# Mutating an antibody against a DUF2007 protein

The target is a DUF2007 domain-containing protein from Eubacteriales: MLFKTELTEVFTMAEMDKIIKTLSTKGIDAATKTIDLMSGGLFENRRSSGTFGMNAEASVVYKIYVKRADLEFAKSVLATI

The starting antibody Fv, numbered sequentially along each chain (H: heavy, L: light, target residues unprefixed), is: VH: QVQLVQSGAEVKKPGASVKVSCKAFGYTFTESFIHWVRQAPGQGLEWVGWIFAGYGGTNYAQKFQGRVTMTRDTSISTAYMELSRLRSDDTAVYYCARPKYYLHGLDIWGQGTMVTVSS VL: DIQMTQSPSSVSASVGDRVTIACRASESVDIRLNWYQQRPGKAPQLLIYAANRLQSGVPSRFSGSGSGTDFTLTINSLQPEDFATYYCQQDYLGLATFGGGTKLEIK

Structure prediction before any mutation:
């Protein structure tokens, strides 16, 4: 995310998609990065019976970046969601 | 290092107004939301609303719409909550709190401001 | 206008016990559910965010689960410092509605 700053982070792909679409309707270019908090093992059988009670999206963070010049406006746009 | 510091306790009569301040330290004030949450003695937490410190946009709980006004002064990194036409059941501790981002948990809380409304 | 209902309103337990606290939303809040701990005379402290994610510095004996309308906070092997009041709070669609609280008392 060179030349962009972190706007927010969200925890589901649906949330990320909604934010990206909303920012786009306001002319704000955004980039995304997906972070796997459970690094390397998240795509395996973590949903099998036993101790796992969370889905794969619950351990993933979606970071959203915008140009620094857009940051304050983008934050005000987020507050409409 | 990040903290919110609130103004001192207030005693008011019914029908008056109160204005509580919340000064932010250790982060860029204009990039964040400030929430206000109150707690009557012996009772639970009640959300009052939020203000976005950058553009000053607000969102108030329906119960407080028409009686609460949230403002900020970006030159001193301070948010304000003013509650008008006070009633005895407005007696509460009023907290300011901030999330890291919009729609995130409130990770930093002020110390609370006791507002007592008595006749 | 989403109502949050916590149960039980109070619970007595001993150090070392496992305690489970329930929170129910009147309509789906997806995973937008937070848990707070409040000790007497103190401001609340965030424990869990996004239903099951542990806040930095919170002991691993705390865990959260659920999505949609039904959520639980579990405290494994209670410690003396865990006797406090616990609140759930939804932050779906720009509103922040709290549950009524659950007081956890030493027995």
């Amino acid at each position: 995310m060179l030349f962009k700053t972190e706007l927010t982070e969200v925890f589901t792909m649906a949330e990320m998609d909604k934010i990206i679409k909303t920012l786009s309707t306001k002319g704000i270019d955004a980039a995304t990065k997906t972070i796997d908090l459970m690094s390397g093992g998240l795509f395996e059988n973590r949903r099998s019976s036993g101790t796992f009670g969370m889905n794969a999206e619950a351990s993933v963070v979606y970071k959203i970046y915008v140009k620094r010049a857009d940051l304050e406006f983008a934050k005000s746009v987020l507050a409409t969601i | 290092q990040v903290q919110l510091v609130q103004s001192g306790a207030e005693v008011k009569k019914p029908g008056a107004s109160v204005k509580v301040s919340c000064k932010a330290f250790g982060y860029t004030f204009t990039e964040s939301f400030i929430h206000w949450v109150r707690q009557a003695p012996g009772q639970g937490l009640e959300w009052v609303g939020w203000i976005f410190a950058g553009y000053g946009g607000t969102n108030y709980a329906q119960k407080f719409q028409g009686r609460v006004t949230m403002t900020r002064d970006t030159s001193i990194s301070t948010a304000y909550m003013e509650l008008s036409r006070l009633r005895s059941d407005d007696t509460a501790v009023y907290y300011c709190a901030r999330p890291k981002y919009y729609l995130h948990g409130l990770d930093i809380w002020g110390q609370g401001t006791m507002v007592t409304v008595s006749s | 206008d989403i109502q949050m209902t916590q149960s039980p309103s109070s619970v007595s337990a001993s150090v070392g016990d496992r305690v489970t606290i329930a929170c129910r939303a009147s309509e789906s809040v997806d995973i937008r559910l937070n848990w707070y701990q409040q000790r007497p005379g103190k401001a609340p402290q965030l424990l869990i965010y996004a239903a099951n994610r542990l806040q930095s510095g919170v002991p691993s004996r705390f865990s959260g689960s659920g999505s949609g309308t039904d959520f639980t906070l579990t405290i494994n092997s209670l410690q003396p410092e865990d006797f406090a009041t616990y609140y759930c709070q939804q932050d779906y669609l720009g509103l922040a509605t709290f549950g009524g609280g659950t007081k956890l008392e030493i027995k």

All structures and outcomes here come from computational prediction, not laboratory measurement.

## H:tyrosine 101 to histidine, H:tyrosine 102 to isoleucine

Is this candidate predicted to bind better or worse than the starting design, our initial reference?

Worse. In the reference, H:Tyr101 hydrogen-bonds to Glu6 and lies along Glu6 through Glu9. H:Tyr102 rests against Leu78 and Ala79 and bonds to the backbone of Ala79 and Ile81. The candidate cannot be placed reliably on the target, and neither mutation can be blamed alone.

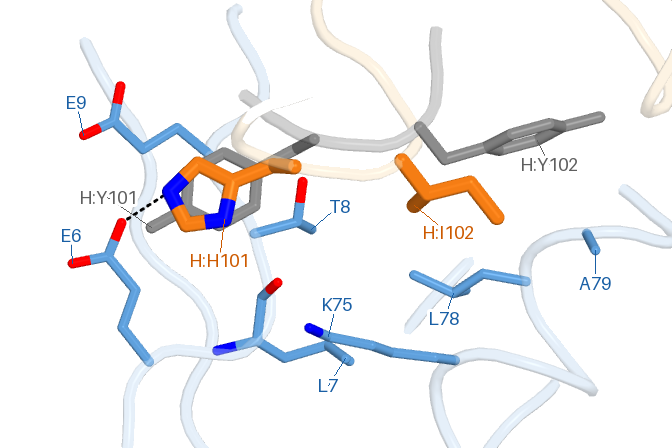
H:tyrosine 101 to histidine and H:tyrosine 102 to isoleucine, with old side chains gray, new ones orange, and target residues including Glu6 and Ala79 blue. Only one of the repeated predictions is pictured each time, with dashes for its possible hydrogen bonds; only those that persist from model to model count as bonds in the text.

## H:tryptophan 50 to phenylalanine, H:tyrosine 102 to isoleucine, L:arginine 53 to tryptophan

Is predicted binding lost with these mutations?

Yes, it declines. H:Trp50 and H:Tyr102 originally meet Ala79, while L:Arg53 touches Phe11 and Ala58 and hydrogen-bonds to the backbone of Glu57, Ala58 and Val60. Tryptophan probably cannot reproduce arginine's spread of bonds, but the new arrangement is too uncertain to tell.

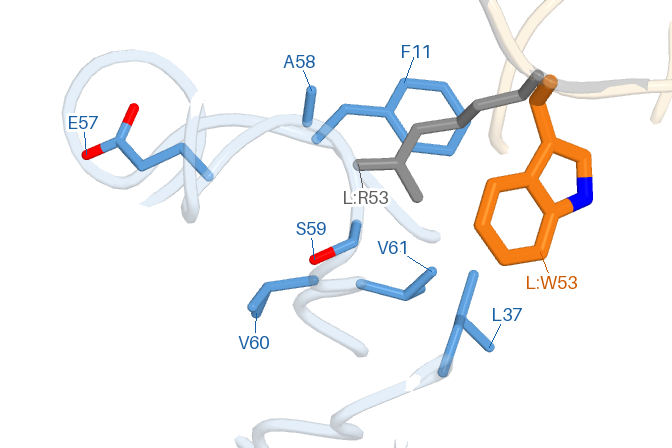
L:arginine 53 to tryptophan, overlaid on the earlier pose near Phe11, Glu57, Ala58 and Val60.

## H:leucine 103 to tyrosine

Would this mutation strengthen the modelled grip?

No, it weakens it. H:Leu103 has no consistent target contact, and the tyrosine candidate has no dependable placement, so contacts leave the decline unexplained.

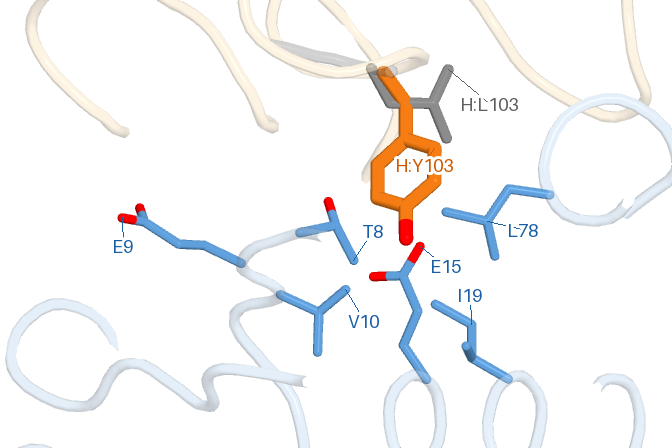
H:leucine 103 to tyrosine, near Val10, Glu15 and Ile19.

## H:phenylalanine 52 to tyrosine

Does this mutation raise, lower or preserve predicted binding?

It preserves it. Either ring lies against Lys75 on a target helix, and the added hydroxyl appears to contribute little. The reference keeps phenylalanine.

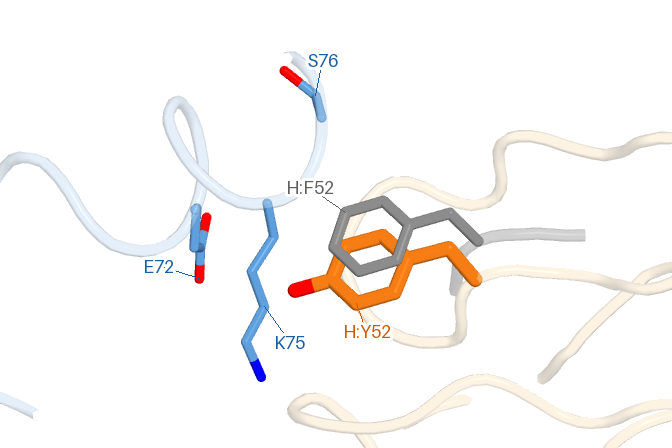
H:phenylalanine 52 to tyrosine, beside Glu72, Lys75 and Ser76.

## H:glutamate 31 to valine, H:tyrosine 102 to valine

Does computed binding go up, go down or stay flat?

Down. H:Glu31 originally leans on Leu71 and Lys75, with a backbone hydrogen bond to the latter. Short valines may lack the reach of glutamate here and of H:Tyr102 near Ala79, although the model offers no trustworthy new contacts.

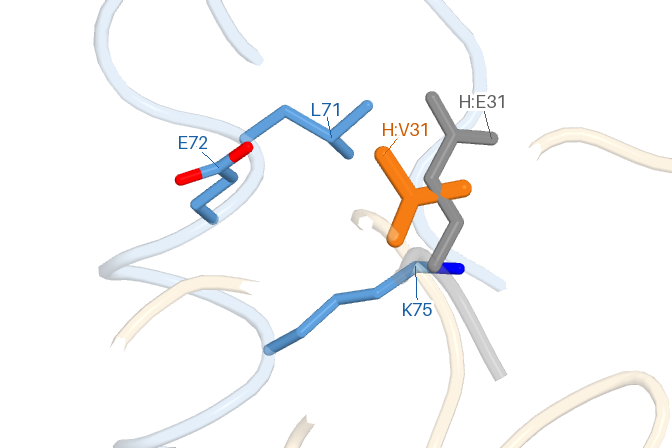
H:glutamate 31 to valine, near Leu71, Glu72 and Lys75.

## H:glycine 57 to aspartate, H:leucine 103 to tyrosine

Does this pair compromise predicted binding?

No, it is a large improvement and becomes the reference. Neither position previously had a stable contact. Now H:Asp57 hydrogen-bonds to Ser76 and H:Tyr103 covers Val10. Elsewhere, H:Phe52 reaches Glu72, L:Ile31 meets Glu15 and L:Arg32 bonds to the Ile81 backbone, while H:Tyr102 loses its bond to Ala79.

The same tyrosine was unfavorable alone, so the aspartate makes the difference here, perhaps by anchoring an arrangement that accommodates the ring.

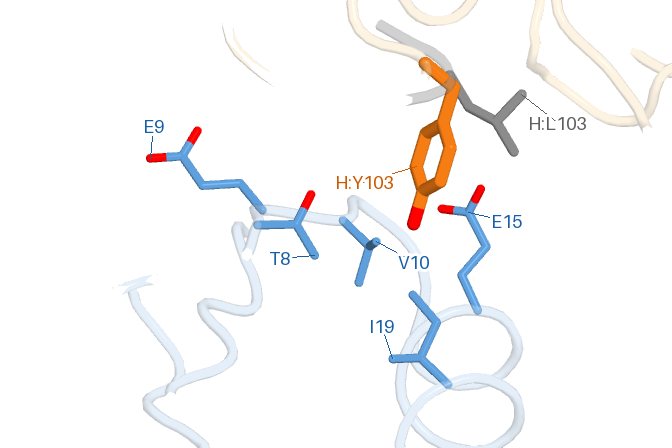
H:leucine 103 to tyrosine, with Thr8, Val10 and Glu15.

## L:aspartate 30 to isoleucine

Should we expect better or worse binding with this mutation?

Worse. L:Asp30 sits near the similarly negative Glu15, whereas isoleucine makes no lasting contact. Removing that apparent repulsion sounds helpful, so the contacts do not explain this result.

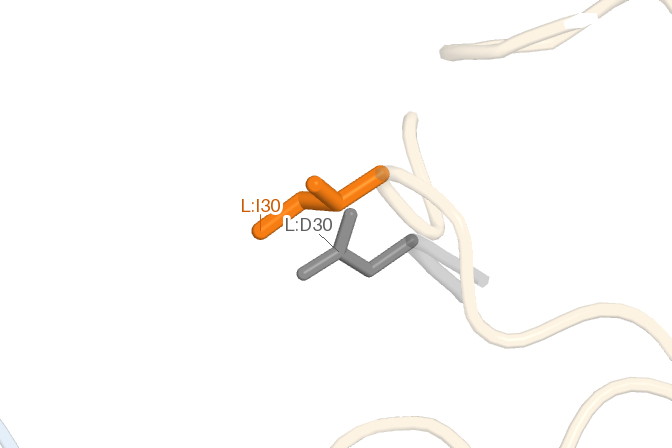
L:aspartate 30 to isoleucine, with no target residue close enough to draw.

## H:phenylalanine 52 to asparagine, H:lysine 100 to threonine, H:tyrosine 103 to lysine

Is modelled binding lost in this candidate?

Yes, it declines. H:Asn52 only grazes Glu72, Lys75 and Ser76, which phenylalanine covered, and H:Thr30 and H:Tyr55 lose hydrogen bonds to that helix. H:Lys103 trades Val10 packing for a bond to the Ile81 backbone, while H:Thr100, like the lysine before it, has no regular partner. Losing the aromatic surfaces plausibly hurts, though their effects cannot be separated.

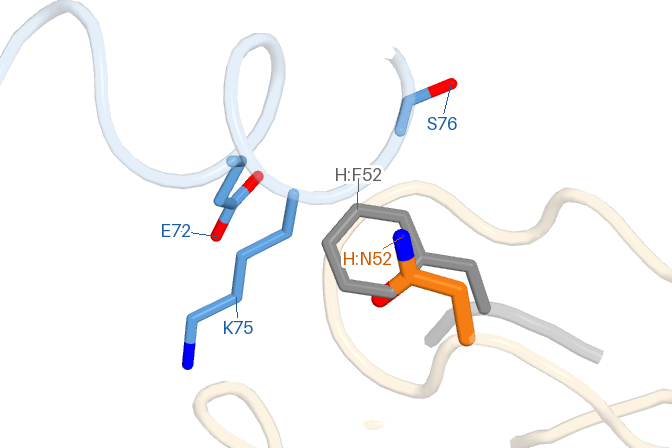
H:phenylalanine 52 to asparagine, beside Glu72, Lys75 and Ser76.

## H:phenylalanine 52 to leucine, H:alanine 53 to proline, H:tyrosine 101 to aspartate

Would these mutations tighten the predicted grip?

No, they loosen it. H:Leu52 retains only Lys75. H:Asp101 hydrogen-bonds to Thr8 and the Glu9 backbone, but covers less of the strand than tyrosine and brings negative charge near Glu6. H:Pro53, like alanine, makes no sustained contact, yet could constrain its loop. Any of these might contribute.

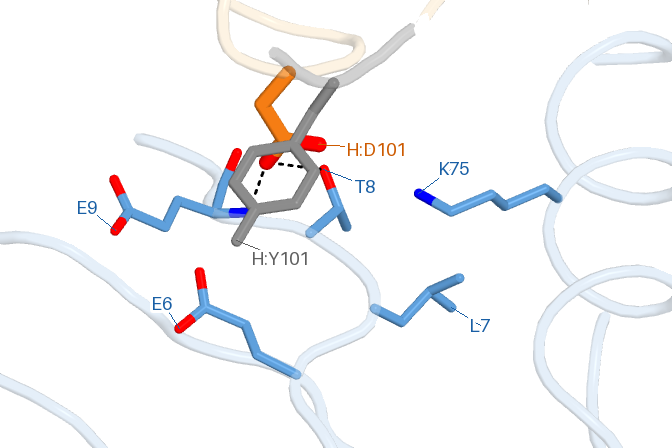
H:tyrosine 101 to aspartate, near Glu6, Thr8 and Glu9.

## L:aspartate 91 to glycine, L:leucine 93 to glycine, L:leucine 95 to threonine

Do these mutations raise, lower or preserve computed binding?

They raise it, and all are carried forward. Before and after, light-chain position 93 merely brushes Ile81, and the other two have no persistent contact. H:His104 also stops packing against Glu9. The contacts offer no explanation, so the benefit may be indirect.

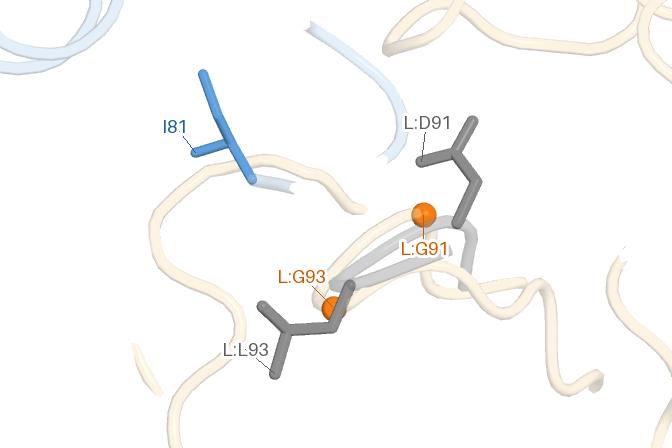
L:leucine 93 to glycine and L:aspartate 91 to glycine, shown with Ile81.

## H:histidine 104 to tryptophan

Up, down or flat: where does predicted binding go?

Up, making this the reference. Histidine touched Phe11 and bonded to the Glu9 backbone, whereas tryptophan settles against Ala79, whose small hydrophobic side chain may suit a broad ring. H:Tyr103 gains packing and a hydrogen bond with Glu15. That glutamate loses both its salt bridge to L:Arg32 and its proximity to L:Asp30, suggesting a wider rearrangement.

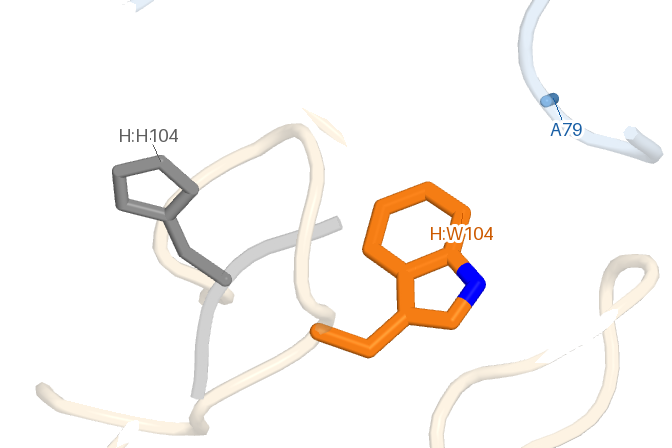
H:histidine 104 to tryptophan near Ala79, with the old binder overlaid on the new pose.

## H:phenylalanine 52 to tyrosine, revisited

Does this mutation compromise expected binding in the current reference?

No, it roughly matches it. Tyrosine keeps the packing against Glu72, Lys75 and Ser76 and adds a hydrogen bond to the Glu72 backbone. However, H:Thr30 loses its bond to Glu72 and H:Glu31 leaves Leu71, possibly cancelling the gain. Phenylalanine stays.

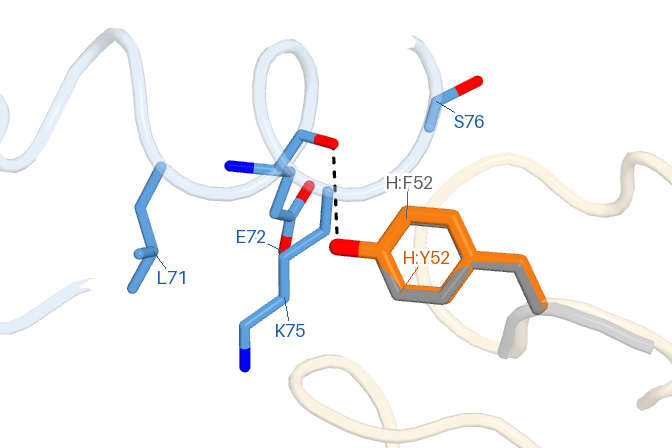
H:phenylalanine 52 to tyrosine, with Leu71, Glu72, Lys75 and Ser76.

## H:tyrosine 101 to tryptophan, L:tyrosine 49 to phenylalanine, L:glycine 94 to aspartate

Before ordering this candidate, should you expect better or worse binding?

Worse. H:Tyr101 by now lies against Leu7, Thr8 and Lys75, bonding to the Lys75 backbone. Tryptophan bonds to the Leu7 backbone instead and also reaches Leu78. L:Phe49 keeps the Phe11 contact, and L:Asp94, like glycine, only skims Ala79 and Thr80. Added bulk or charge could be responsible, but no cause is isolated.

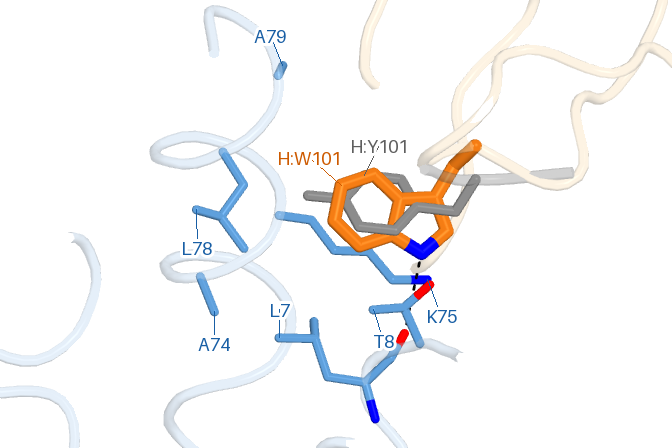
H:tyrosine 101 to tryptophan, among Leu7, Thr8, Lys75 and Leu78.

## H:tyrosine 101 to histidine, H:tyrosine 103 to leucine

Is predicted binding lost with this pair?

Yes, it falls steeply. H:His101 meets Glu9 instead of Leu7, Thr8 and Lys75. H:Tyr103 covered Val10, Phe11 and Glu15, hydrogen-bonding to Glu15 and the Phe11 backbone, but leucine has no hydroxyl and makes only glancing contact. H:Tyr102 and H:Trp104 also change partners, suggesting that the replaced tyrosines help organize the loop.

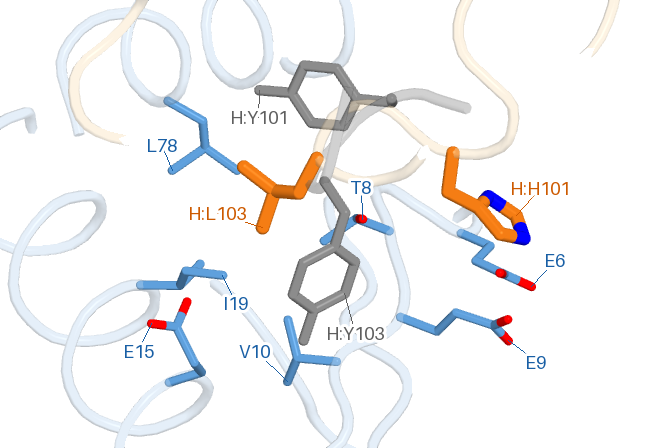
H:tyrosine 101 to histidine and H:tyrosine 103 to leucine, near Thr8, Glu9, Val10 and Glu15.

## L:tyrosine 49 to phenylalanine, L:glycine 93 to alanine

Would these mutations strengthen the computed grip?

No, it stays about level, and the reference stands. L:Phe49 still meets Phe11, suggesting the hydroxyl is dispensable. L:Ala93, like glycine, scarcely reaches Thr80 and Ile81.

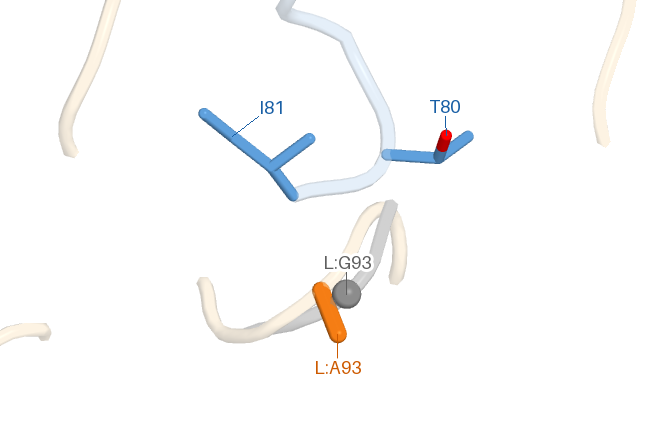
L:glycine 93 to alanine, beside Thr80 and Ile81.

## What the target wants

The best design carries H:Asp57, H:Tyr103, H:Trp104, L:Gly91, L:Gly93 and L:Thr95. Its interface is confidently modelled, and it is predicted to bind far better than the start: VH: QVQLVQSGAEVKKPGASVKVSCKAFGYTFTESFIHWVRQAPGQGLEWVGWIFAGYGDTNYAQKFQGRVTMTRDTSISTAYMELSRLRSDDTAVYYCARPKYYYWGLDIWGQGTMVTVSS VL: DIQMTQSPSSVSASVGDRVTIACRASESVDIRLNWYQQRPGKAPQLLIYAANRLQSGVPSRFSGSGSGTDFTLTINSLQPEDFATYYCQQGYGGTATFGGGTKLEIK

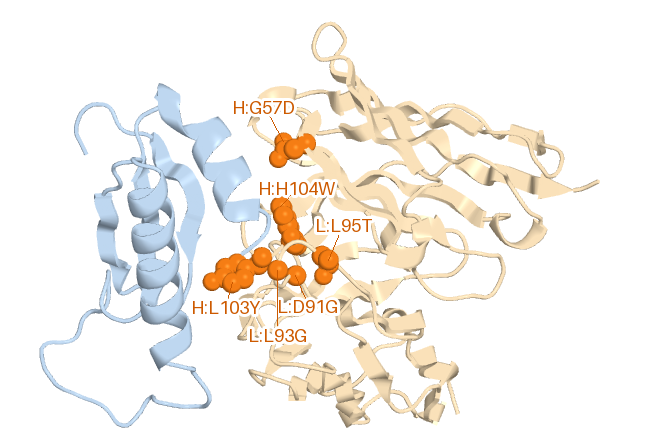
The final complex, with the target pale blue, the binder pale orange and mutated side chains as orange spheres.

Along the target helix from Leu71 to Ala79, the predictions favor aromatic packing: phenylalanine or tyrosine at heavy-chain position 52, and H:Trp104 joining H:Phe33 and H:Trp50 at Ala79. H:Asp57 supplies a hydrogen-bond acceptor for Ser76.

Across Leu7 to Ile19, they favor H:Tyr101, H:Tyr102 and H:Tyr103, the last accompanied by H:Asp57. Phe11 is met by L:Arg53 and a ring at light-chain position 49, while the smaller residues at light-chain positions 91, 93 and 95 are favored as a set.

The predictions discourage replacing those three tyrosines or removing the ring of H:Phe52, although that evidence comes from combined mutations. They also disfavor L:aspartate 30 to isoleucine, even though it removes an apparent charge conflict.